User: The target is a bacterial DUF4267 domain-containing protein: MSFALSRLMSTATATYGVYALANPRHLGTAVDAKHAEDYDLLAQIFGVRDLAISSFGVTGRSEHTVATAMRIRIICDVGDAVLLSARARDDEARAMVLGVTLGWAALNFLALRLDRRRAKRG

The starting antibody Fv, with heavy (HC) and light (LC) chains each numbered sequentially, is: VH: QVQLVQSGAEVKKPGASVKVSCKASGYGIILNFIHWVRQAPGQGLEWMGYIFFLNGLTKYAQNFQDRVTMTRDTSISTAYMELSRLRSDDTAVYYCARPDYEYGPMLMHYWGQGTTVTVSS VL: DIVMSQSPSSLSASVGDRVTITCKSSQSLFHIEYDDNDLAWYQQKPGKSPKLLIYWADTRASGVPDRFSGSGSGTDFTLTISSLQPEDFATYYCQQHYRGRTFGQGTKLEIK

Here is the predicted structure of the unmutated complex.
């Protein structure tokens, strides 16, 4: 399977998408635990977004489609980092938000880079 | 269950260093902040700093910033606090503590059993 | 650093008494954006690790009895125990988490 790392990462993102729809409270708990329920709708919107992007990353028929889904995913991770960190209650919530979102962006970037290098050699 | 198990008591001479370990168990270990708090005999609690387990980001209390180093080993779910250039007034019980996810990342909900460090000449 | 001052330093009381412990910070702990305060209360019994009682100035942690209540805003905070029980004799610490963390010096609650 070409772009195997990118497809694996997309599968993990899809799993989070389902989780966000089923258990939306986790997002607000991380950002501002006292007002966690104010973030439930946002978490469900993220769930839909992440499922939509990851479906192209998992089932994409071309390397271009999978790579594009990964680039969009990375842009979303960075955007989430900026916007959610601005809403974080305190330094620790901000550190958690930045760590998770930018960590995921870095893993997606590495997966895409490694898959592109393998495809170039082959 | 969430548990924090600390290393055993230590006796050190002035000028030495001590490294206390805190092994975390339970859910969400990688997303944990591990705080370090000490308590001198007959005295109150004193916050030393924290480390974020995911990426190793640290924040130290100002009065420890020159002497404390906090690290972690994610493969064994263990945080470390090293205090250098020990003085006799560093004699204390050293605690690690972590938040419960349900209350957000800021609070010290779970505490280790404490590690007694004695600094004497 | 934000300095936390508790009063009294020690207090003698009988089972059934109402007890009030105060805590004052050198700076406001109030978050206008979140409409709350970054103040926690801990209980510590001799030889034991601290236990979180109250966070955000007025919210009881899970499993903490109703007789414990917190109040106050800005720089002045109060822990109230409405009817003392034998297990409540301990040392109580306030702690700010607005910027860094600072504990008060503690209030020892003793049996009369």
């Amino acid at each position: 399977m070409s772009f195997a790392l990118s497809r694996l990462m997309s599968t993990a993102t899809a799993t989070y998408g389902v989780y966000a729809l089923a258990n939306p409270r986790h997002l607000g708990t991380a950002v501002d635990a006292k007002h966690a329920e104010d973030y439930d709708l946002l978490a469900q919107i993220f769930g839909v977004r992440d499922l939509a992007i990851s479906s192209f990353g998992v089932t994409g028929r071309s390397e271009h489609t999978v790579a594009t889904a990964m680039r969009i995913r990375i842009i979303c991770d960075v955007g989430d980092a900026v916007l959610l960190s601005a809403r974080a209650r305190d330094d620790e919530a901000r550190a958690m938000v930045l760590g998770v979102t930018l960590g995921w962006a870095a893993l997606n970037f590495l997966a895409l880079r490694l898959d592109r290098r393998r495809a170039k050699r082959g | 269950q969430v548990q924090l198990v600390q290393s055993g008591a230590e006796v050190k001479k002035p000028g030495a260093s001590v490294k206390v370990s805190c092994k975390a168990s339970g859910y969400g270990i990688i997303l944990n902040f591990i705080h370090w708090v000490r308590q001198a005999p007959g005295q109150g609690l004193e916050w030393m700093g924290y480390i974020f387990f995911l990426n190793g980001l640290t924040k130290y209390a100002q009065n420890f910033q020159d002497r404390v180093t906090m690290t972690r080993d994610t493969s064994i779910s263990t945080a470390y606090m090293e205090l250098s250039r020990l003085r006799s007034d560093d004699t204390a019980v050293y605690y690690c503590a972590r938040p419960d996810y349900e209350y957000g990342p800021m609070l010290m909900h779970y505490w280790g059993q404490g590690t007694t460090v004695t600094v004497s000449s | 650093d934000i300095v936390m001052s508790q009063s009294p330093s020690s207090l003698s009381a009988s089972v059934g008494d109402r007890v009030t412990i105060t805590c004052k910070s050198s700076q406001s702990l109030f978050h206008i954006e979140y409409d709350d305060n970054d103040l926690a209360w801990y209980q510590q019994k001799p030889g034991k690790s601290p236990k979180l009682l109250i966070y955000w100035a007025d919210t009881r942690a899970s499993g903490v009895p109703d007789r414990f209540s917190g109040s106050g805003s800005g720089t002045d905070f109060t822990l109230t125990i409405s009817s003392l029980q034998p297990e409540d004799f301990a040392t109580y610490y306030c702690q700010q988490h607005y910027r860094g963390r600072t504990f008060g010096q503690g209030t020892k609650l003793e049996i009369k």

Expert: All structures and binding effects here are computational predictions, not experimental measurements.

User: What does LC Y34T do?

Expert: LC Tyr34, in CDR-L1, lies against target Asp32 and Arg89 and hydrogen-bonds to the backbone of Arg87 and Ala88. The swap is predicted to be tolerated, and the start remains the running best. Threonine trades those contacts for one with target His35, which may compensate.

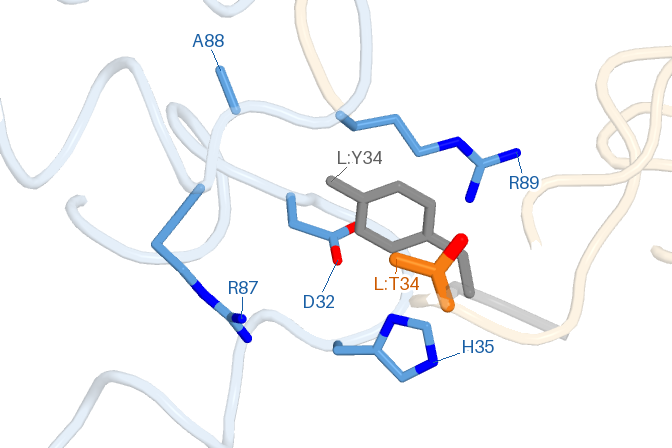
LC Y34T, with the old side chain gray, the new one orange, and target Asp32, His35, Arg87, Ala88 and Arg89 blue. These views use one predicted model apiece and draw its polar contacts as dashes; the text counts only contacts that most of the models share.

User: What about LC D36Y?

Expert: LC Asp36, in the same loop, forms salt bridges with target Lys34 and Arg89. Predicted affinity is essentially unchanged, so the swap is not kept. Tyrosine touches both residues and target His35, and hydrogen-bonds to Arg89, apparently an even exchange.

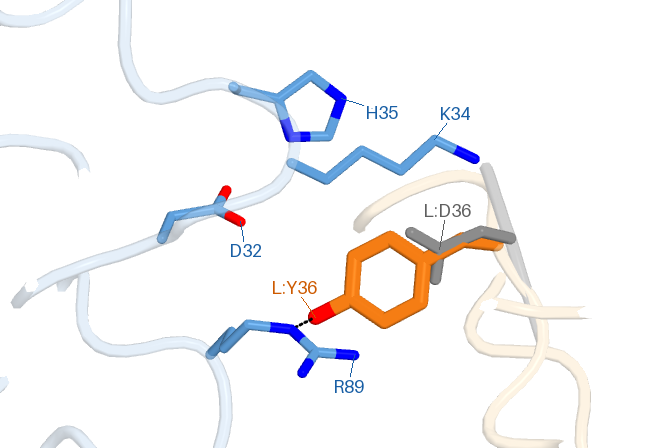
LC D36Y beside target Lys34, His35 and Arg89.

User: And HC G104I?

Expert: HC Gly104, in CDR-H3, only grazes target Thr29 and Ala33. This design comes out level in the prediction and is set aside. Isoleucine rests on target Ala33, but HC Phe33 loses target Met96, and HC Pro105 loses target Ala93 and Met96, plausibly cancelling the gain.

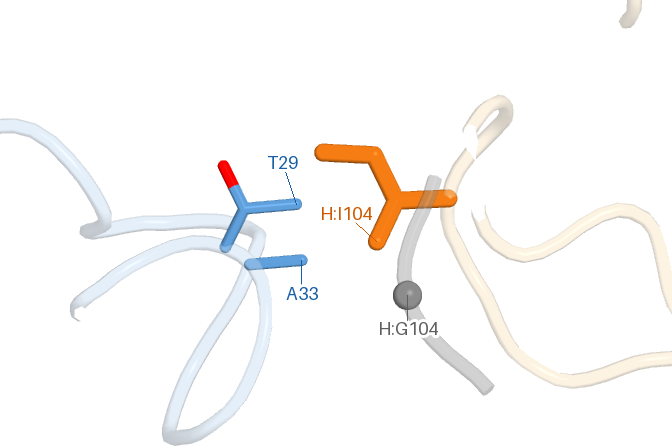
HC G104I with target Thr29 and Ala33.

User: How does HC Y50A fare?

Expert: HC Tyr50, in CDR-H2, presses against target Glu92. The swap is predicted to be severely damaging. No reliable bound structure emerges, but a methyl group probably cannot replace the ring's support for that glutamate.

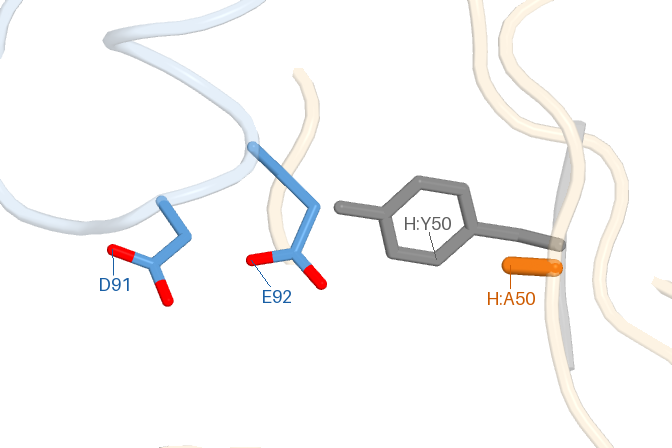
HC Y50A near target Asp91 and Glu92.

User: What happens with LC Y34E?

Expert: This replaces the tyrosine that meets target Asp32 and Arg87 through Arg89. Predicted affinity decreases, and the binding geometry becomes uncertain. Since threonine is tolerated here, a negative charge near target Asp32 is a likelier cause than loss of the ring.

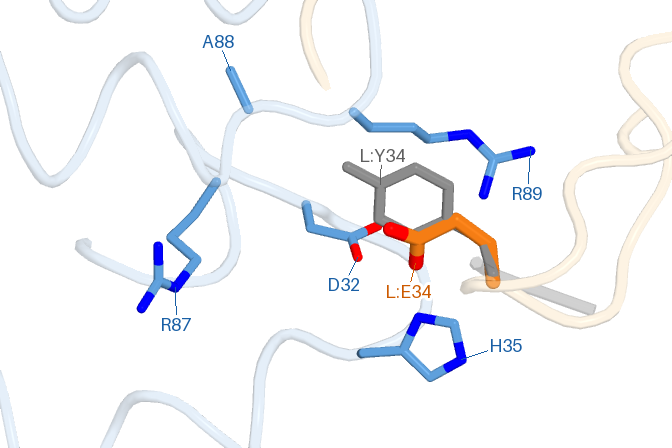
LC Y34E with target Asp32, His35 and Arg87 through Arg89.

User: And LC Y34D?

Expert: The same tyrosine, with the same contacts, gives way to a shorter acid. The design comes out behind in the prediction, with no dependable placement on the target. Two acids of different lengths faring poorly fits charge repulsion, though it does not prove it.

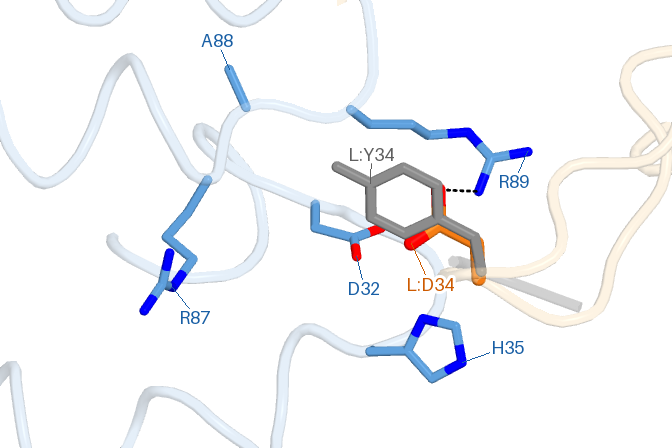
LC Y34D with target Asp32, His35 and Arg87 through Arg89.

User: What does HC P105E do?

Expert: HC Pro105, in CDR-H3, nestles against Glu92, Ala93 and Met96 on a target helix. Predicted affinity decreases sharply, and the new contacts cannot be assigned. Glutamate may repel target Glu92 while also removing the rigidity that proline gives the loop.

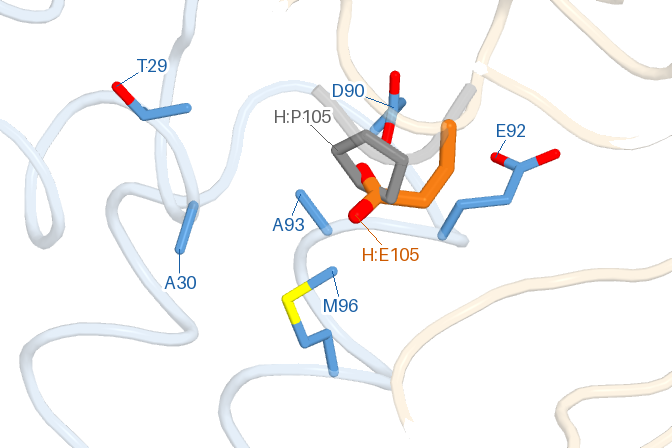
HC P105E among target Asp90, Glu92, Ala93 and Met96.

User: What about HC Y101L together with LC D58Y?

Expert: HC Tyr101, in CDR-H3, brushes target Thr29, and LC Asp58, in CDR-L2, hardly reaches target Lys34. The pair comes out ahead in the prediction and becomes the running best. Leucine settles against target Met96, while the new tyrosine finds no lasting partner. Hydrophobic packing could explain the gain, but neither swap can be credited alone.

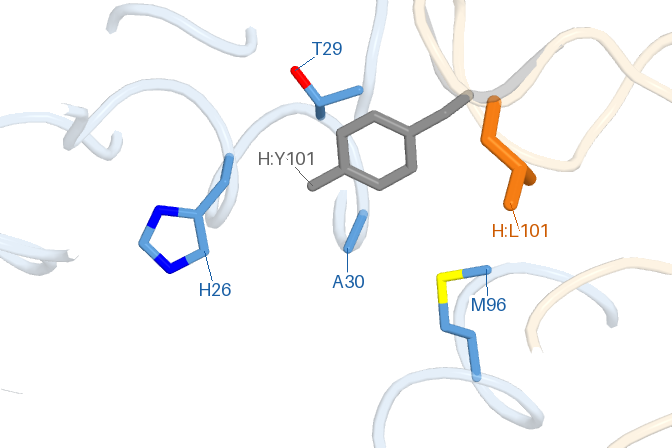
HC Y101L with target His26, Thr29, Ala30 and Met96.

User: How does LC D36A compare with that design?

Expert: It removes the aspartate's salt bridges to target Lys34 and Arg89. Predicted affinity increases, and the swap is carried forward. Alanine only skims those residues, but the LC Asp35 backbone now hydrogen-bonds to target Lys34, and HC Tyr50 to target Glu92. As tyrosine here is neutral in the starting design, small size may be what lets the interface settle.

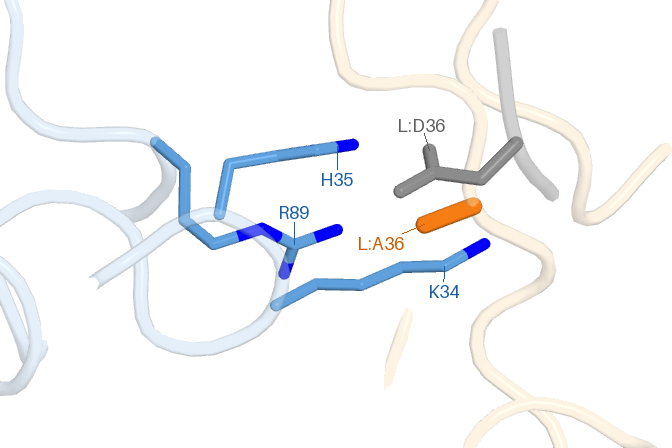
LC D36A beside target Lys34, His35 and Arg89.

User: And LC D38A?

Expert: LC Asp38, in CDR-L1, makes a salt bridge with target Arg89. This design falls far behind the running best in the prediction. Alanine holds no stable contact, HC Met106 loses target Arg89 and Asp90, and LC Tyr34 loses its bond to the target Ala88 backbone. New CDR-L1 contacts with target Lys34 and Asp90 do not compensate, suggesting that the bridge organizes this patch.

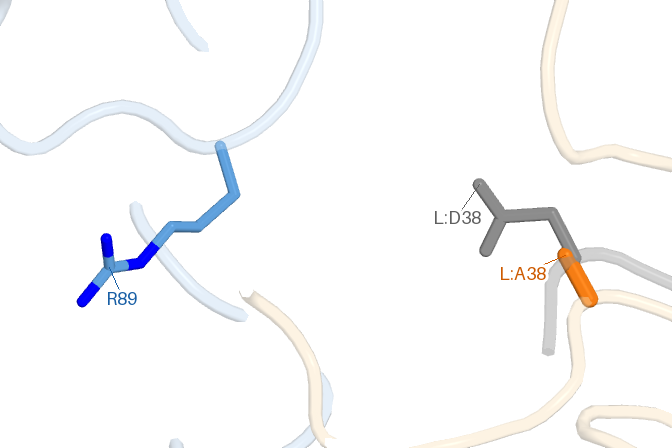
LC D38A with target Arg89.

User: What is the effect of HC L57D?

Expert: HC Leu57, in CDR-H2, lightly touches target Ala95. The swap is predicted to be damaging. Aspartate finds no consistent partner, and the hydrogen bond from HC Tyr50 to target Glu92 disappears. An acid may be unwelcome beside the helix bearing target Asp91 and Glu92.

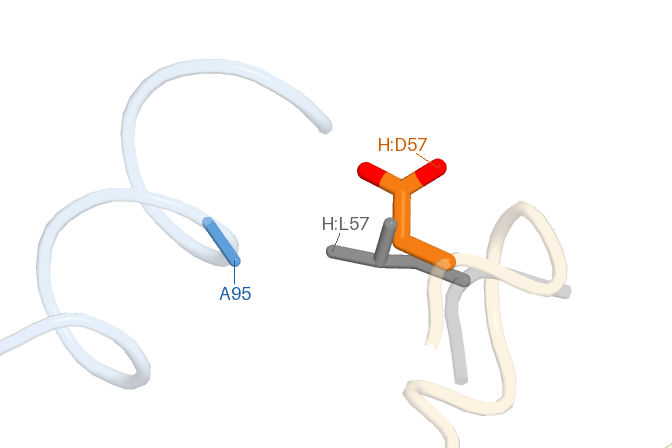
HC L57D near target Ala95.

User: What about HC M106S?

Expert: HC Met106, in CDR-H3, leans on target Arg89 and Asp90. Serine is predicted to be advantageous and joins the running best. It hydrogen-bonds to target Asp90, LC Tyr34 gains packing with target Ala88, and LC Tyr58 hydrogen-bonds to target Lys34, although HC Leu54 loses target Val100. A small hydroxyl side chain probably suits this charged loop better than a long nonpolar one.

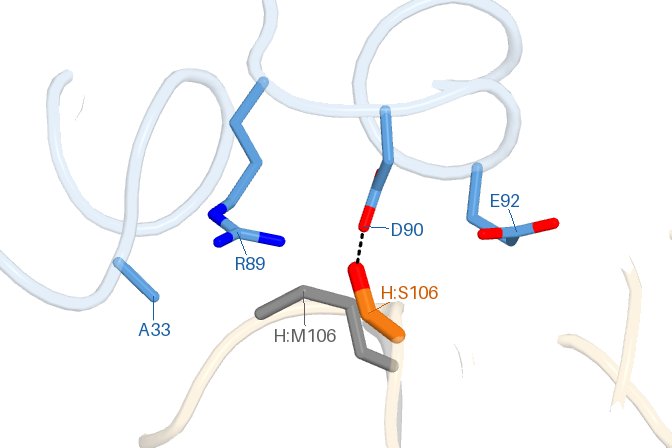
HC M106S among target Ala33, Arg89, Asp90 and Glu92.

User: How do HC F52S and HC S106R fare together?

Expert: HC Phe52, in CDR-H2, covers target Ala95 and Met96, and HC Ser106 bonds to target Asp90. Predicted affinity decreases greatly, leaving no trustworthy model of the complex. Lost aromatic packing, a bulky positive charge near target Arg89, or both could be responsible.

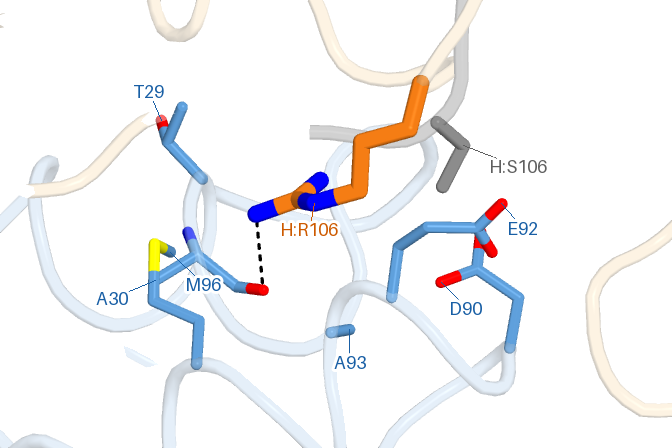
HC S106R with target Asp90, Glu92, Ala93 and Met96.

User: What does LC Y58K do?

Expert: LC Tyr58 hydrogen-bonds to target Lys34. Predicted affinity stays about the same, and the running best keeps tyrosine. Lysine makes no persistent contact, so that bond seems to contribute little.

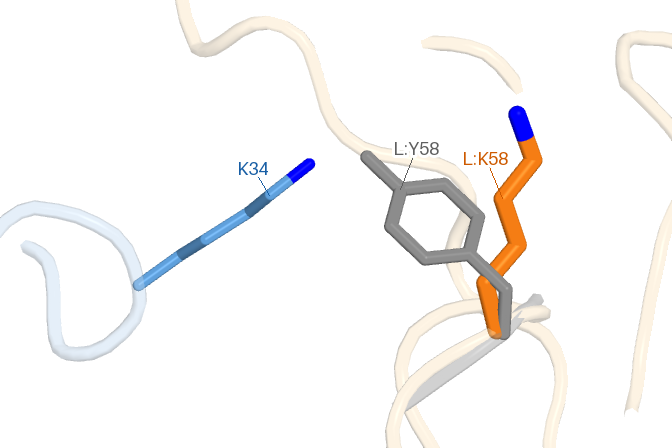
LC Y58K beside target Lys34.

User: And HC L31M with LC D35F?

Expert: HC Leu31, in CDR-H1, just reaches target Met96 and Val100, while LC Asp35 bonds through its backbone to target Lys34. The design comes out behind in the prediction. Methionine lies against target Val100 and phenylalanine keeps the backbone bond, but LC Tyr58 loses its bond to target Lys34. That bond appears dispensable, so the contacts do not explain the decline, and neither swap can be singled out.

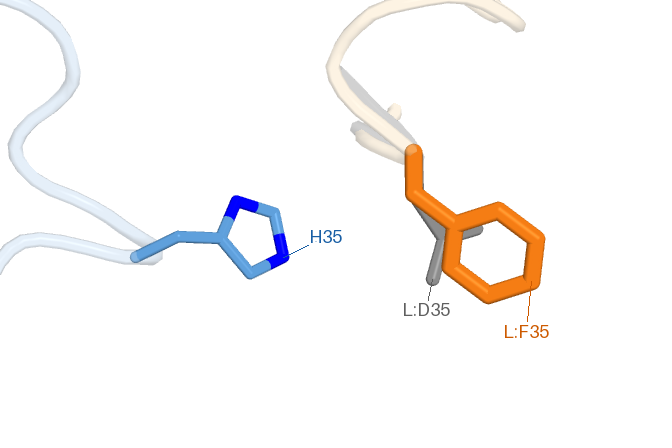
LC D35F with target His35.

User: Which design is best overall?

Expert: The one carrying HC Y101L, HC M106S, LC D36A and LC D58Y, which comes out far ahead of the start in the prediction: VH: QVQLVQSGAEVKKPGASVKVSCKASGYGIILNFIHWVRQAPGQGLEWMGYIFFLNGLTKYAQNFQDRVTMTRDTSISTAYMELSRLRSDDTAVYYCARPDLEYGPSLMHYWGQGTTVTVSS VL: DIVMSQSPSSLSASVGDRVTITCKSSQSLFHIEYDANDLAWYQQKPGKSPKLLIYWAYTRASGVPDRFSGSGSGTDFTLTISSLQPEDFATYYCQQHYRGRTFGQGTKLEIK

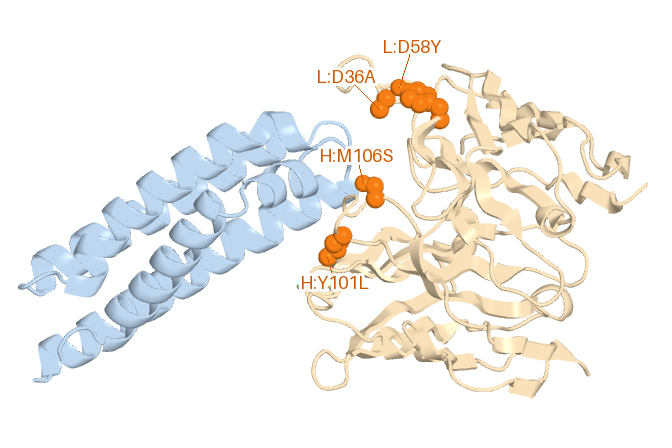
The whole final complex, with the target pale blue, the binder pale orange and side chains that differ from the start as orange spheres.

User: What does this target want from a binder?

Expert: The predictions favor aromatic and nonpolar side chains along the target helix from Glu92 to Gly99, supplied by HC Phe33, Tyr50, Phe52, Leu54, Leu101 and Pro105. Single swaps support HC Tyr50 and Pro105 most directly.

Around that core, they favor selected charge pairs: LC Asp38 with target Arg89, plus the modelled but untested pairs of HC Lys59 with target Asp91 and LC Arg101 with target Glu92. They also favor a small hydrogen-bond donor at HC 106, facing target Asp90, a small residue at LC 36, and an uncharged one at LC 34. LC Trp56 covers target Ala33 and Lys34, while LC 58 accepts tyrosine or lysine.

They disfavor acids at LC 34, HC 57 and HC 105, and trimming HC Tyr50 or LC Asp38 to alanine.